Heavy and light chain substitutions on an antibody Fv against the endonuclease VapC

Target, tRNA(fMet)-specific endonuclease VapC: MKAIDTNVLVRFLVCDDADMTERARCLFEQARDKSEPLLIPTLVLLETLWVLRSSYAFSRDTIIESVKQLLVLPSVTFESYGLVRAFIHEATSASTDLADIIIGLQAKTAGAETTMTFDSKAAKSVLFTMMPL
Starting antibody, heavy chain (VH) then light chain (VL): VH: EVQLQQSGAELVRPGASVKLSCTTSGFSIKYLYIHWVKQRPEQGLEWIGRLDPANRETKYDPKFQGKATITVDTSSNTAYLHLSSLTSEDTAVYYCDGQIGNLRIHYWGPGTSVTVSS VL: DIVMTQSPSSLTVTTGEKVTMTCKSSQSLLSSSFPDNQLTWYQQKPGQSPKLLIYWASVRKSGVPDRFTGSGSGTDFTLSISGVQAEDLAVYYCQNADGTRWTFGAGTKLELK

Here is the predicted structure of the unmutated complex.
Amino acid sequence: MKAIDTNVLVRFLVCDDADMTERARCLFEQARDKSEPLLIPTLVLLETLWVLRSSYAFSRDTIIESVKQLLVLPSVTFESYGLVRAFIHEATSASTDLADIIIGLQAKTAGAETTMTFDSKAAKSVLFTMMPL
Amino acid sequence: EVQLQQSGAELVRPGASVKLSCTTSGFSIKYLYIHWVKQRPEQGLEWIGRLDPANRETKYDPKFQGKATITVDTSSNTAYLHLSSLTSEDTAVYYCDGQIGNLRIHYWGPGTSVTVSS
Amino acid sequence: DIVMTQSPSSLTVTTGEKVTMTCKSSQSLLSSSFPDNQLTWYQQKPGQSPKLLIYWASVRKSGVPDRFTGSGSGTDFTLSISGVQAEDLAVYYCQNADGTRWTFGAGTKLELK
Repeated sequence: MKAIDTNVLVRFLVCDDADMTERARCLFEQARDKSEPLLIPTLVLLETLWVLRSSYAFSRDTIIESVKQLLVLPSVTFESYGLVRAFIHEATSASTDLADIIIGLQAKTAGAETTMTFDSKAAKSVLFTMMPL
Repeated sequence: EVQLQQSGAELVRPGASVKLSCTTSGFSIKYLYIHWVKQRPEQGLEWIGRLDPANRETKYDPKFQGKATITVDTSSNTAYLHLSSLTSEDTAVYYCDGQIGNLRIHYWGPGTSVTVSS
Repeated sequence: DIVMTQSPSSLTVTTGEKVTMTCKSSQSLLSSSFPDNQLTWYQQKPGQSPKLLIYWASVRKSGVPDRFTGSGSGTDFTLSISGVQAEDLAVYYCQNADGTRWTFGAGTKLELK
């Protein structure tokens, strides 16, 4: 099983370089044909969310839709499928920043009862607790 | 949010040409596959062709070879559909669609009505 | 060239009924370019642009009600609407979208009594 980095995933999602995009497409196609899905690590997912927003100005809804489509794509798999499903659910139902959702979910997966924050928007999520004054 | 805006309605004579525009906002057109779709009154959807953002290559349905030309001006964030030698068969609504990447993420324009009046 | 054949051409139903419409491709969509089964269902209401409902034969786009169900593989595909509502009045198009070329079916018009 092979993993992909953020640059490979972004080239597949954005298609902004002809050579790199075609090479990424071929990699994904081979993974499907061989039934050997490419691993998307949680850190790659997190970095990808930021890159799509910051470098390509994807809207929140477009980013969520991209992740939903990756989730059902047979050529990829995720480090934590449960984390990604929880991410989509939380991202669709709340206004919490997408990166914060991943951070909070990863912390819970690692055994944390909560993640402390200064961000009042993040603290609306049950994943976070507002820093005391 | 990504939005596609299309030029206004056109009333043209047979034999003339028309150039329709599709301007994107909230996203750079240089990352979009631009598709054009024709719909005649009370009829179905017909794919005309598309422009690939990575290499600027176009592909057309054979029915539109020689009829339609798709171009993009990245500096104005605008795609164009040029239709030549117009006939009554070209009377239709023309939609642009912007597609992001290899996924099914699409933004449709509202359509431009073209009426070819003889 | 792939030909997409939809049936029926029109349906008239009462709200609350289940509706089923079909789409057949002249070639298997399993052997097309990645991803497989690039069959898309669009809804077009009068005077509006097409709206994507279902992609990859069976995956609902975000915000599409769960009463819409896509199924099928290869050459035979189905769109079902369980408990049809008044706002479902539209023409439904299937589409093959194999990455570089689109082919639409002729559409199925849904009318309510």

What does this antibody face? VapC is the toxin half of a bacterial toxin-antitoxin pair, an enzyme that cuts RNA. The site is mostly helical. One helix offers greasy F12, L13 and V14, and another the basic R25 and R32 along with F28 and E29. A third runs from D61 through T62, E65, S66 and Q69 to V72. Loops add C15, D16 and D17 on one side, A57 and F58 on another, and L73, P74 and S75 at the far end. The heavy chain covers F12 to A18, F58 and the T62 to Q69 stretch; the light chain covers R32, E65 to L73, and S75. Residues are numbered sequentially along each chain.

Every structure here is a computer model, and every verdict on binding comes from a predicted interface score, not from an experiment. Each mutant is compared with the working design, the best so far. One that ranks higher takes its place with all its substitutions; any other is set aside.

What do heavy R104Q, in CDR-H3, and light L30R, in CDR-L1, do together? Predicted affinity increases, and both substitutions enter the working design. Heavy R104 holds target Q69 through its backbone, and Q104 keeps that same bond, so the side chain was never the source of it. Light position 30 has no steady contact before or after. The contacts therefore don't explain the gain, and it can't be assigned to either substitution.

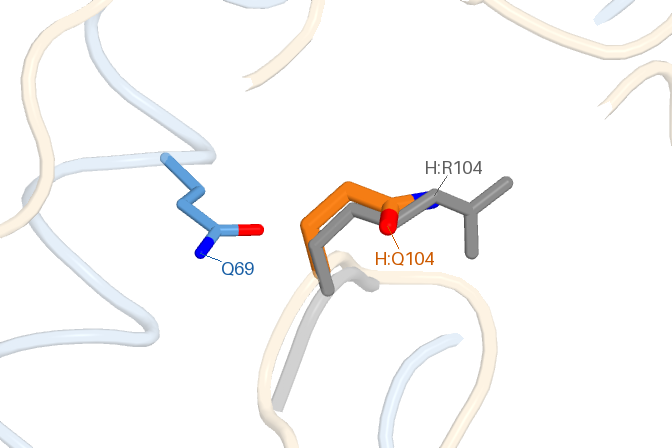
Heavy R104Q beside target Q69, with the old side chain in gray, the new one in orange and the target's residues in blue. Each close-up shows one of several predicted models, with close polar atoms joined by dashes; only those that persist from model to model count as bonds in the text.

Two tyrosines reach the T62 to Q69 helix. How does the design fare with heavy Y107M and light Y55Q? By the score this mutant is far inferior. Heavy Y107 hydrogen-bonds to target T62, and M107 makes no steady contact. Light Y55 bonds to E65 and packs against Q69, while Q55 keeps only a hydrogen bond to Q69. Losing polar and packing contacts on one helix at the same time may be the cause, but the pair can't be separated.

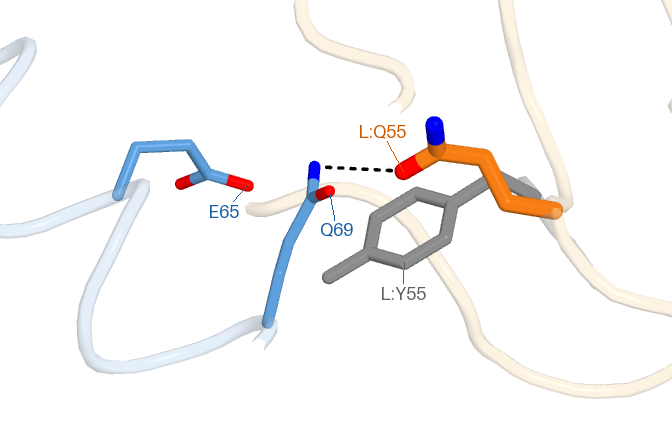
Light Y55Q with target E65 and Q69.

Can a charge sit at the tip of CDR-H3? Take heavy I100R, with light S33G in CDR-L1. The mutant ranks far lower. Heavy I100 rests on target F58, and R100 still does, but the neighboring heavy F27 lets go of F58. Light G33 meanwhile gains a backbone hydrogen bond to R32. A likely reason for the drop is that a charged arginine suits greasy F58 less well than isoleucine does.

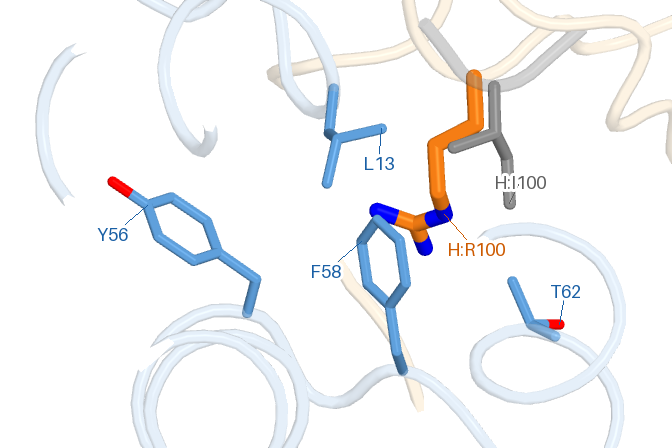
Heavy I100R with target L13, Y56, F58 and T62.

Does CDR-H1 need its glycine at 26 and its tyrosine at 33? Consider heavy G26P with heavy Y33R. Predicted affinity is about unchanged, so the working design stays. Heavy G26 only grazes target A57, and Y33 only grazes C15 and R25; P26 and R33 have no steady contact at all. So little was held here that little could be lost, and light S33 picks up a backbone bond to R32.

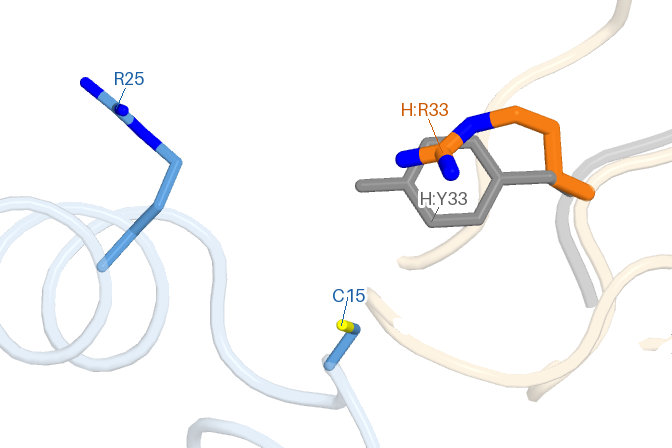
Heavy Y33R with target C15 and R25.

What if one heavy side chain is removed and another enlarged, as in Y31G with I105W? Predicted affinity decreases sharply. In the working design, heavy Y31 packs against target V14, D16 and Y56, and heavy I105 sits on T62, E65 and S66. The mutant's modelled pose is too uncertain to read new contacts from. Glycine has no side chain with which to replace the tyrosine's packing, and tryptophan may be too bulky for isoleucine's place, but neither idea can be checked here.

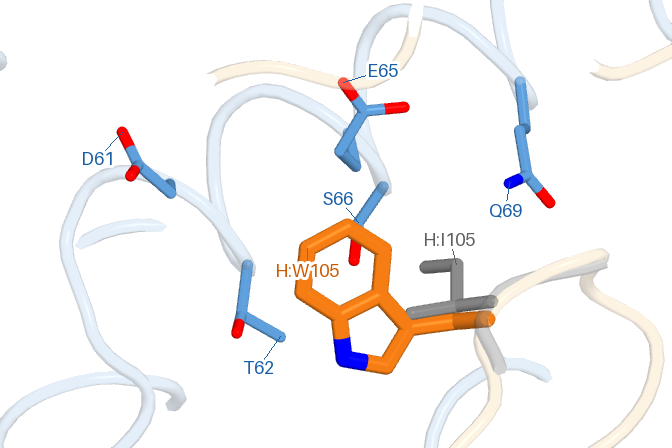
Heavy I105W with target D61, T62, E65, S66 and Q69.

Would a larger ring at heavy 27 hold the A57 and F58 loop more firmly? The mutant carries heavy F27W and light S33K. It is inferior by the score. Heavy W27 covers the same two target residues as F27 did, so the extra size brings no new partner. Light K33 still only brushes E29 and R32, and light P35 loses its packing on L73. Placing a positive lysine near the positive R32 may contribute.

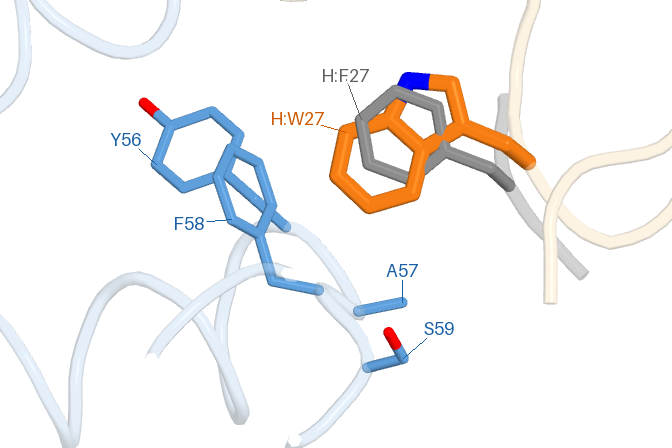
Heavy F27W with target Y56, A57, F58 and S59.

Now two aromatic side chains arrive together: heavy N55F in CDR-H2 and light Y55W. How does the score respond? This mutant ranks far lower. Heavy N55 lightly touches target A18, and F55 finds no steady contact. Light W55 gives up the hydrogen bond to E65 but packs on both Q69 and V72, and heavy P53 gains packing on C15. On paper that looks like a fair exchange, so the contacts don't account for so large a drop.

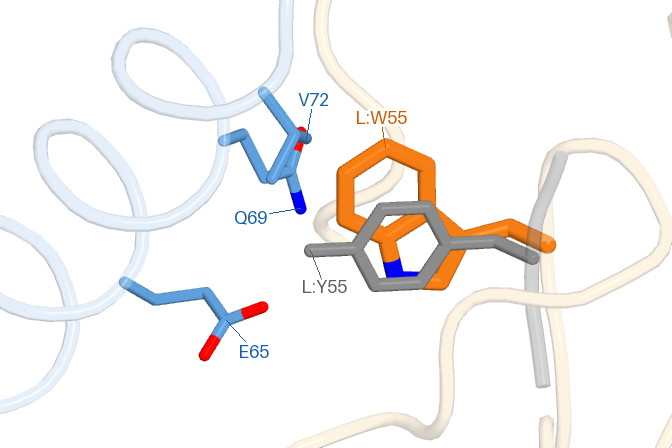
Light Y55W with target E65, Q69 and V72.

How much rests on a polar side chain at the center of CDR-H3? Heavy N102T is paired with light D36Y. Predicted affinity falls steeply. The side chain of heavy N102 hydrogen-bonds to the backbone of target F12 and packs on F12 and R25; T102 makes only light touches. Light D36, an acid next to the basic R32, becomes a tyrosine resting on P74. The lost hydrogen bond and the lost negative charge are both plausible causes, and this mutant can't divide the blame.

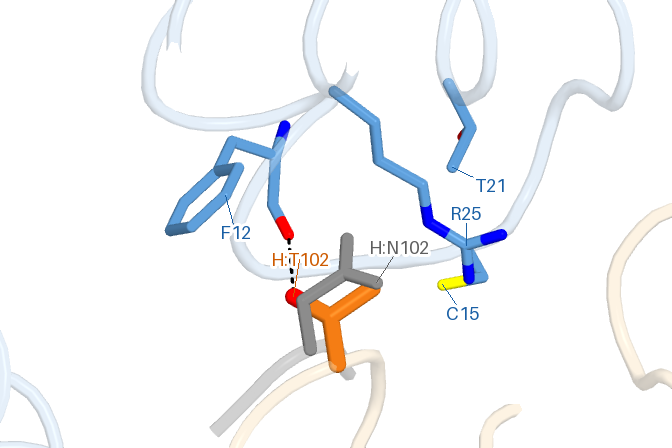
Heavy N102T with target F12, C15, T21 and R25.

Are the light chain's hydrogen bonds to E65 and K68 indispensable? Light Y55V and S62A remove them together. The score hardly moves, and the working design stays. Light V55 still packs on target Q69, while A62 only skims E65 and K68. New bonds appear elsewhere: heavy E1 to S59, heavy N102 to F12 backbone to backbone, and light W56 to Q69. These may offset what is lost.

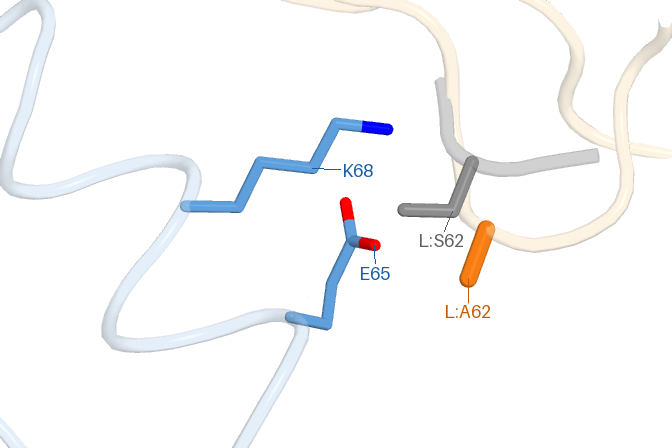
Light S62A with target E65 and K68.

What do larger side chains bring at heavy N55L and light S33Y? More contact, yet predicted affinity decreases. Heavy L55 packs on target A18, but heavy A54 loses its own packing there, so one contact replaces another. Light Y33 settles on R25 and E29 and adds a backbone bond to S75. Heavy N102 also gains a backbone bond to L13. The contacts don't explain the decline; they show that a longer list needn't mean a better prediction.

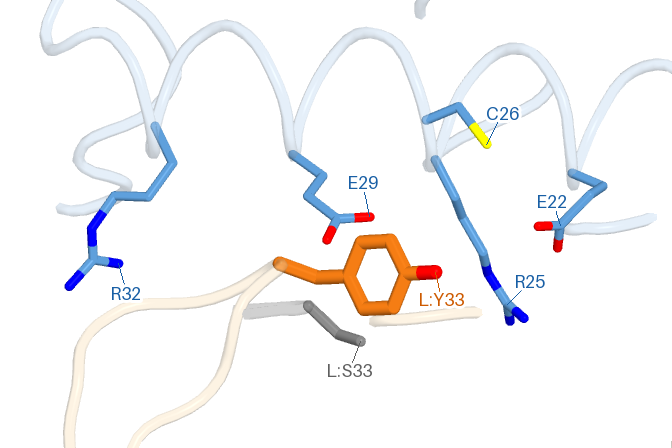
Light S33Y with target E22, R25, C26, E29 and R32.

And if two greasy side chains are cut back, as in heavy F27A with I105A? The mutant is inferior by the score. A27 no longer makes steady contact with target A57 or F58, and A105 only brushes T62 and Q69 where I105 packed on T62, E65 and S66. Light P35 also leaves L73. Heavy Q104 packs on Q69 and N102 bonds to L13's backbone, evidently without making up the difference. Alanine is probably too small to fill either place.

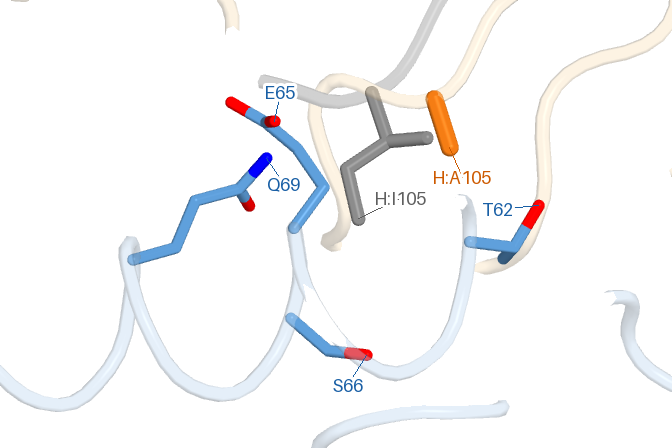
Heavy I105A with target T62, E65, S66 and Q69.

CDR-L1 leans on F12 and L73. What follows from light F34Y beside light P35V? The mutant ranks higher, and both substitutions join the working design. Light F34 packs on target F12 and bonds to R32 through its backbone; Y34 gives up that bond but packs on F12, R25 and F28. Light V35 only grazes R32, L73 and P74, where P35 packed on L73 and P74. The tyrosine's wider aromatic contact probably helps, even with light R30 now near the like-charged R32, though the pair isn't separated.

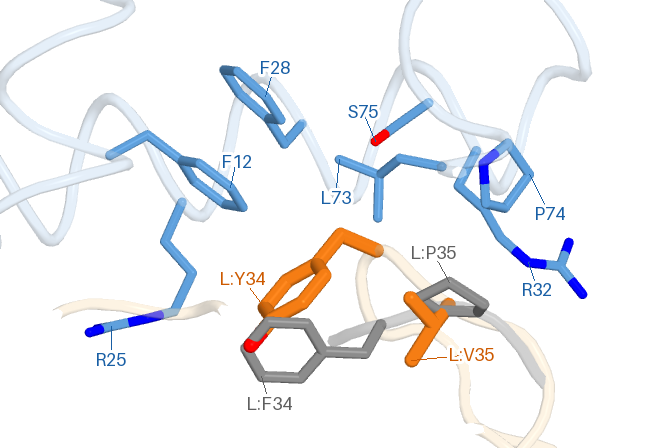
Light F34Y and P35V with target F12, R25, F28, R32, L73, P74 and S75.

What does the leucine at heavy 103 contribute? The next mutant has heavy L103G with heavy G26Y. It is far inferior by the score. L103 packs on target F12, L13, S66 and Q69, bridging two helices, and G103 barely meets Q69. Y26 finds no steady contact. Heavy N102 and light Y34 also lose their hold on R25. The missing greasy side chain is the likeliest reason, with some doubt left by the second substitution.

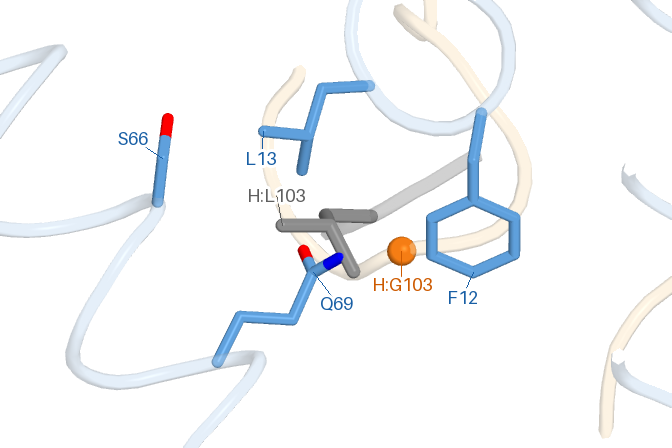
Heavy L103G with target F12, L13, S66 and Q69.

Could charge serve in the same place? Here heavy L103R comes with heavy G101D. Predicted affinity drops by a wide margin. Heavy G101 sits lightly against target F12, L13, V14 and C15, a largely non-polar surface, and L103 packs as before. The modelled pose isn't dependable enough to show where D101 and R103 go. Charged side chains are poorly suited to such greasy surroundings, which may be why.

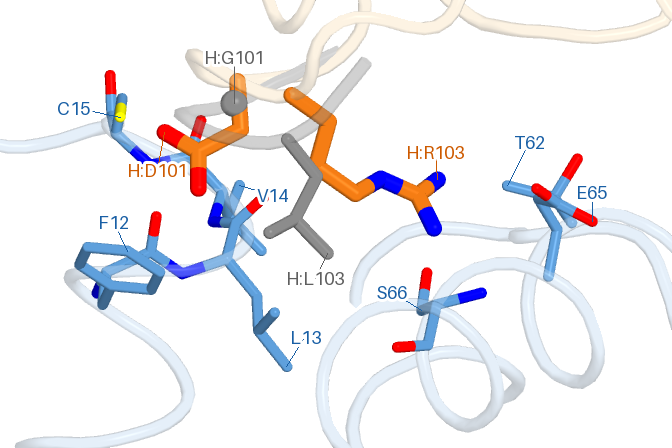
Heavy L103R and G101D, laid onto the earlier design's pose, with target F12, L13, V14, C15, T62, E65 and S66.

Do residues without steady contacts matter? Heavy I29V, in CDR-H1, and light G99L, in CDR-L3, put this to the test. The answer is a rise in predicted affinity, and the working design takes on both. Heavy position 29 has no steady contact with either residue. Light L99 now brushes target R25, and light R30 is no longer close to R32. Easing that like-charge approach may help, but the contacts are too slight to explain the gain with confidence.

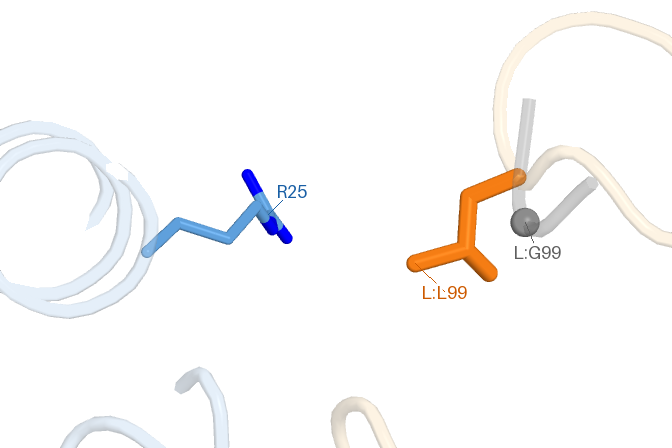
Light G99L with target R25.

Can heavy Y31 and Y107 both be replaced by basic or more polar residues, R31 and H107? The substitutions are Y31R and Y107H, and the score stays about level, so the working design is kept. Heavy R31 holds on to target Y56 but drops V14 and D16. H107 loses the bond to T62. Heavy L103 gains packing on F12, which may compensate.

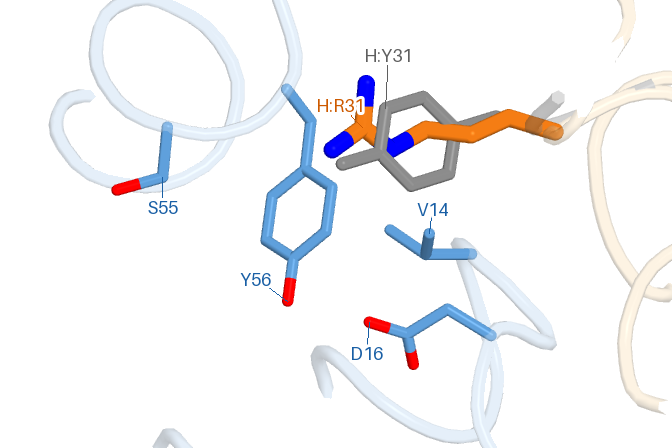
Heavy Y31R with target V14, D16, S55 and Y56.

Finally, what of heavy P53K in CDR-H2, together with heavy G26S? The mutant ranks lower. Heavy S26 touches target A57 as lightly as G26 did, and K53 only grazes V14 and C15. Heavy L103 and light Y34 even gain packing, on F12 and L73. The visible contacts don't explain the loss, though a charged lysine beside non-polar V14 is a possible factor.

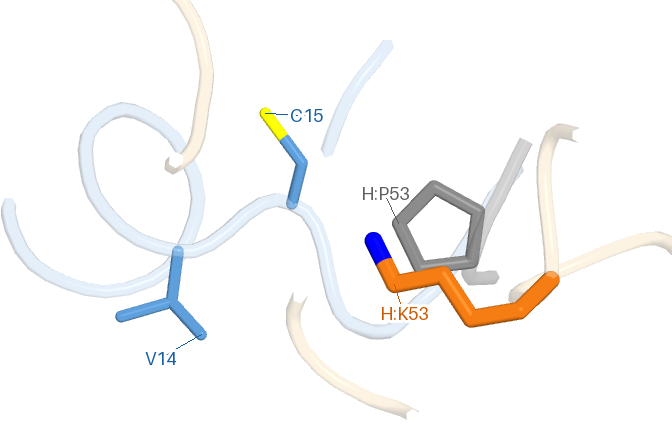
Heavy P53K with target V14 and C15.

Which design is best overall? It is the one that took on heavy I29V and light G99L, and it also carries heavy R104Q and light L30R, F34Y and P35V. By the score it is far superior to the starting antibody, and its modelled interface is confident.

Final design, heavy chain then light chain: VH: EVQLQQSGAELVRPGASVKLSCTTSGFSVKYLYIHWVKQRPEQGLEWIGRLDPANRETKYDPKFQGKATITVDTSSNTAYLHLSSLTSEDTAVYYCDGQIGNLQIHYWGPGTSVTVSS VL: DIVMTQSPSSLTVTTGEKVTMTCKSSQSLRSSSYVDNQLTWYQQKPGQSPKLLIYWASVRKSGVPDRFTGSGSGTDFTLSISGVQAEDLAVYYCQNADLTRWTFGAGTKLELK

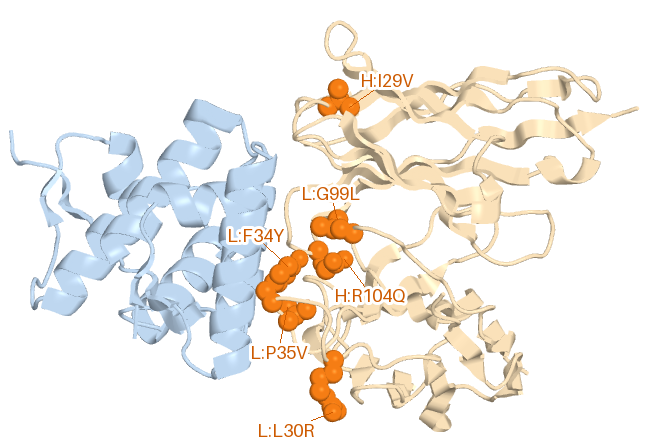
The whole final complex, with the target in pale blue, the antibody in pale orange and the side chains that differ from the start as orange spheres.

So what does this target want from a binder? The predictions favor a greasy center in CDR-H3: leucine at heavy 103 against F12, L13, S66 and Q69, and isoleucine at 105 against T62, E65 and S66. Isoleucine at 100 and phenylalanine at 27 suit F58. At 27, neither a larger ring nor alanine does as well, though every one of these comparisons includes a second substitution. Among polar positions, heavy N102 bonds to F12's backbone and light D36 answers R32; they were changed only together, so their separate worth is open. An aromatic tyrosine at light 34, spread over F12, R25 and F28, appears in a favored pair.

Other places are more forgiving. Heavy Y33, Y31 and Y107, and light Y55 and S62, each have a replacement that leaves the score about level, but Y31G, Y107M, Y55Q and Y55W all occur in mutants that rank far lower. What should a designer avoid? The predictions speak against charge at heavy 100 and 103, against trimming heavy 103 or 105, and, more tentatively, against bulk at heavy 55 and light 33. Contacts alone are an incomplete guide, since some gains come where almost none change.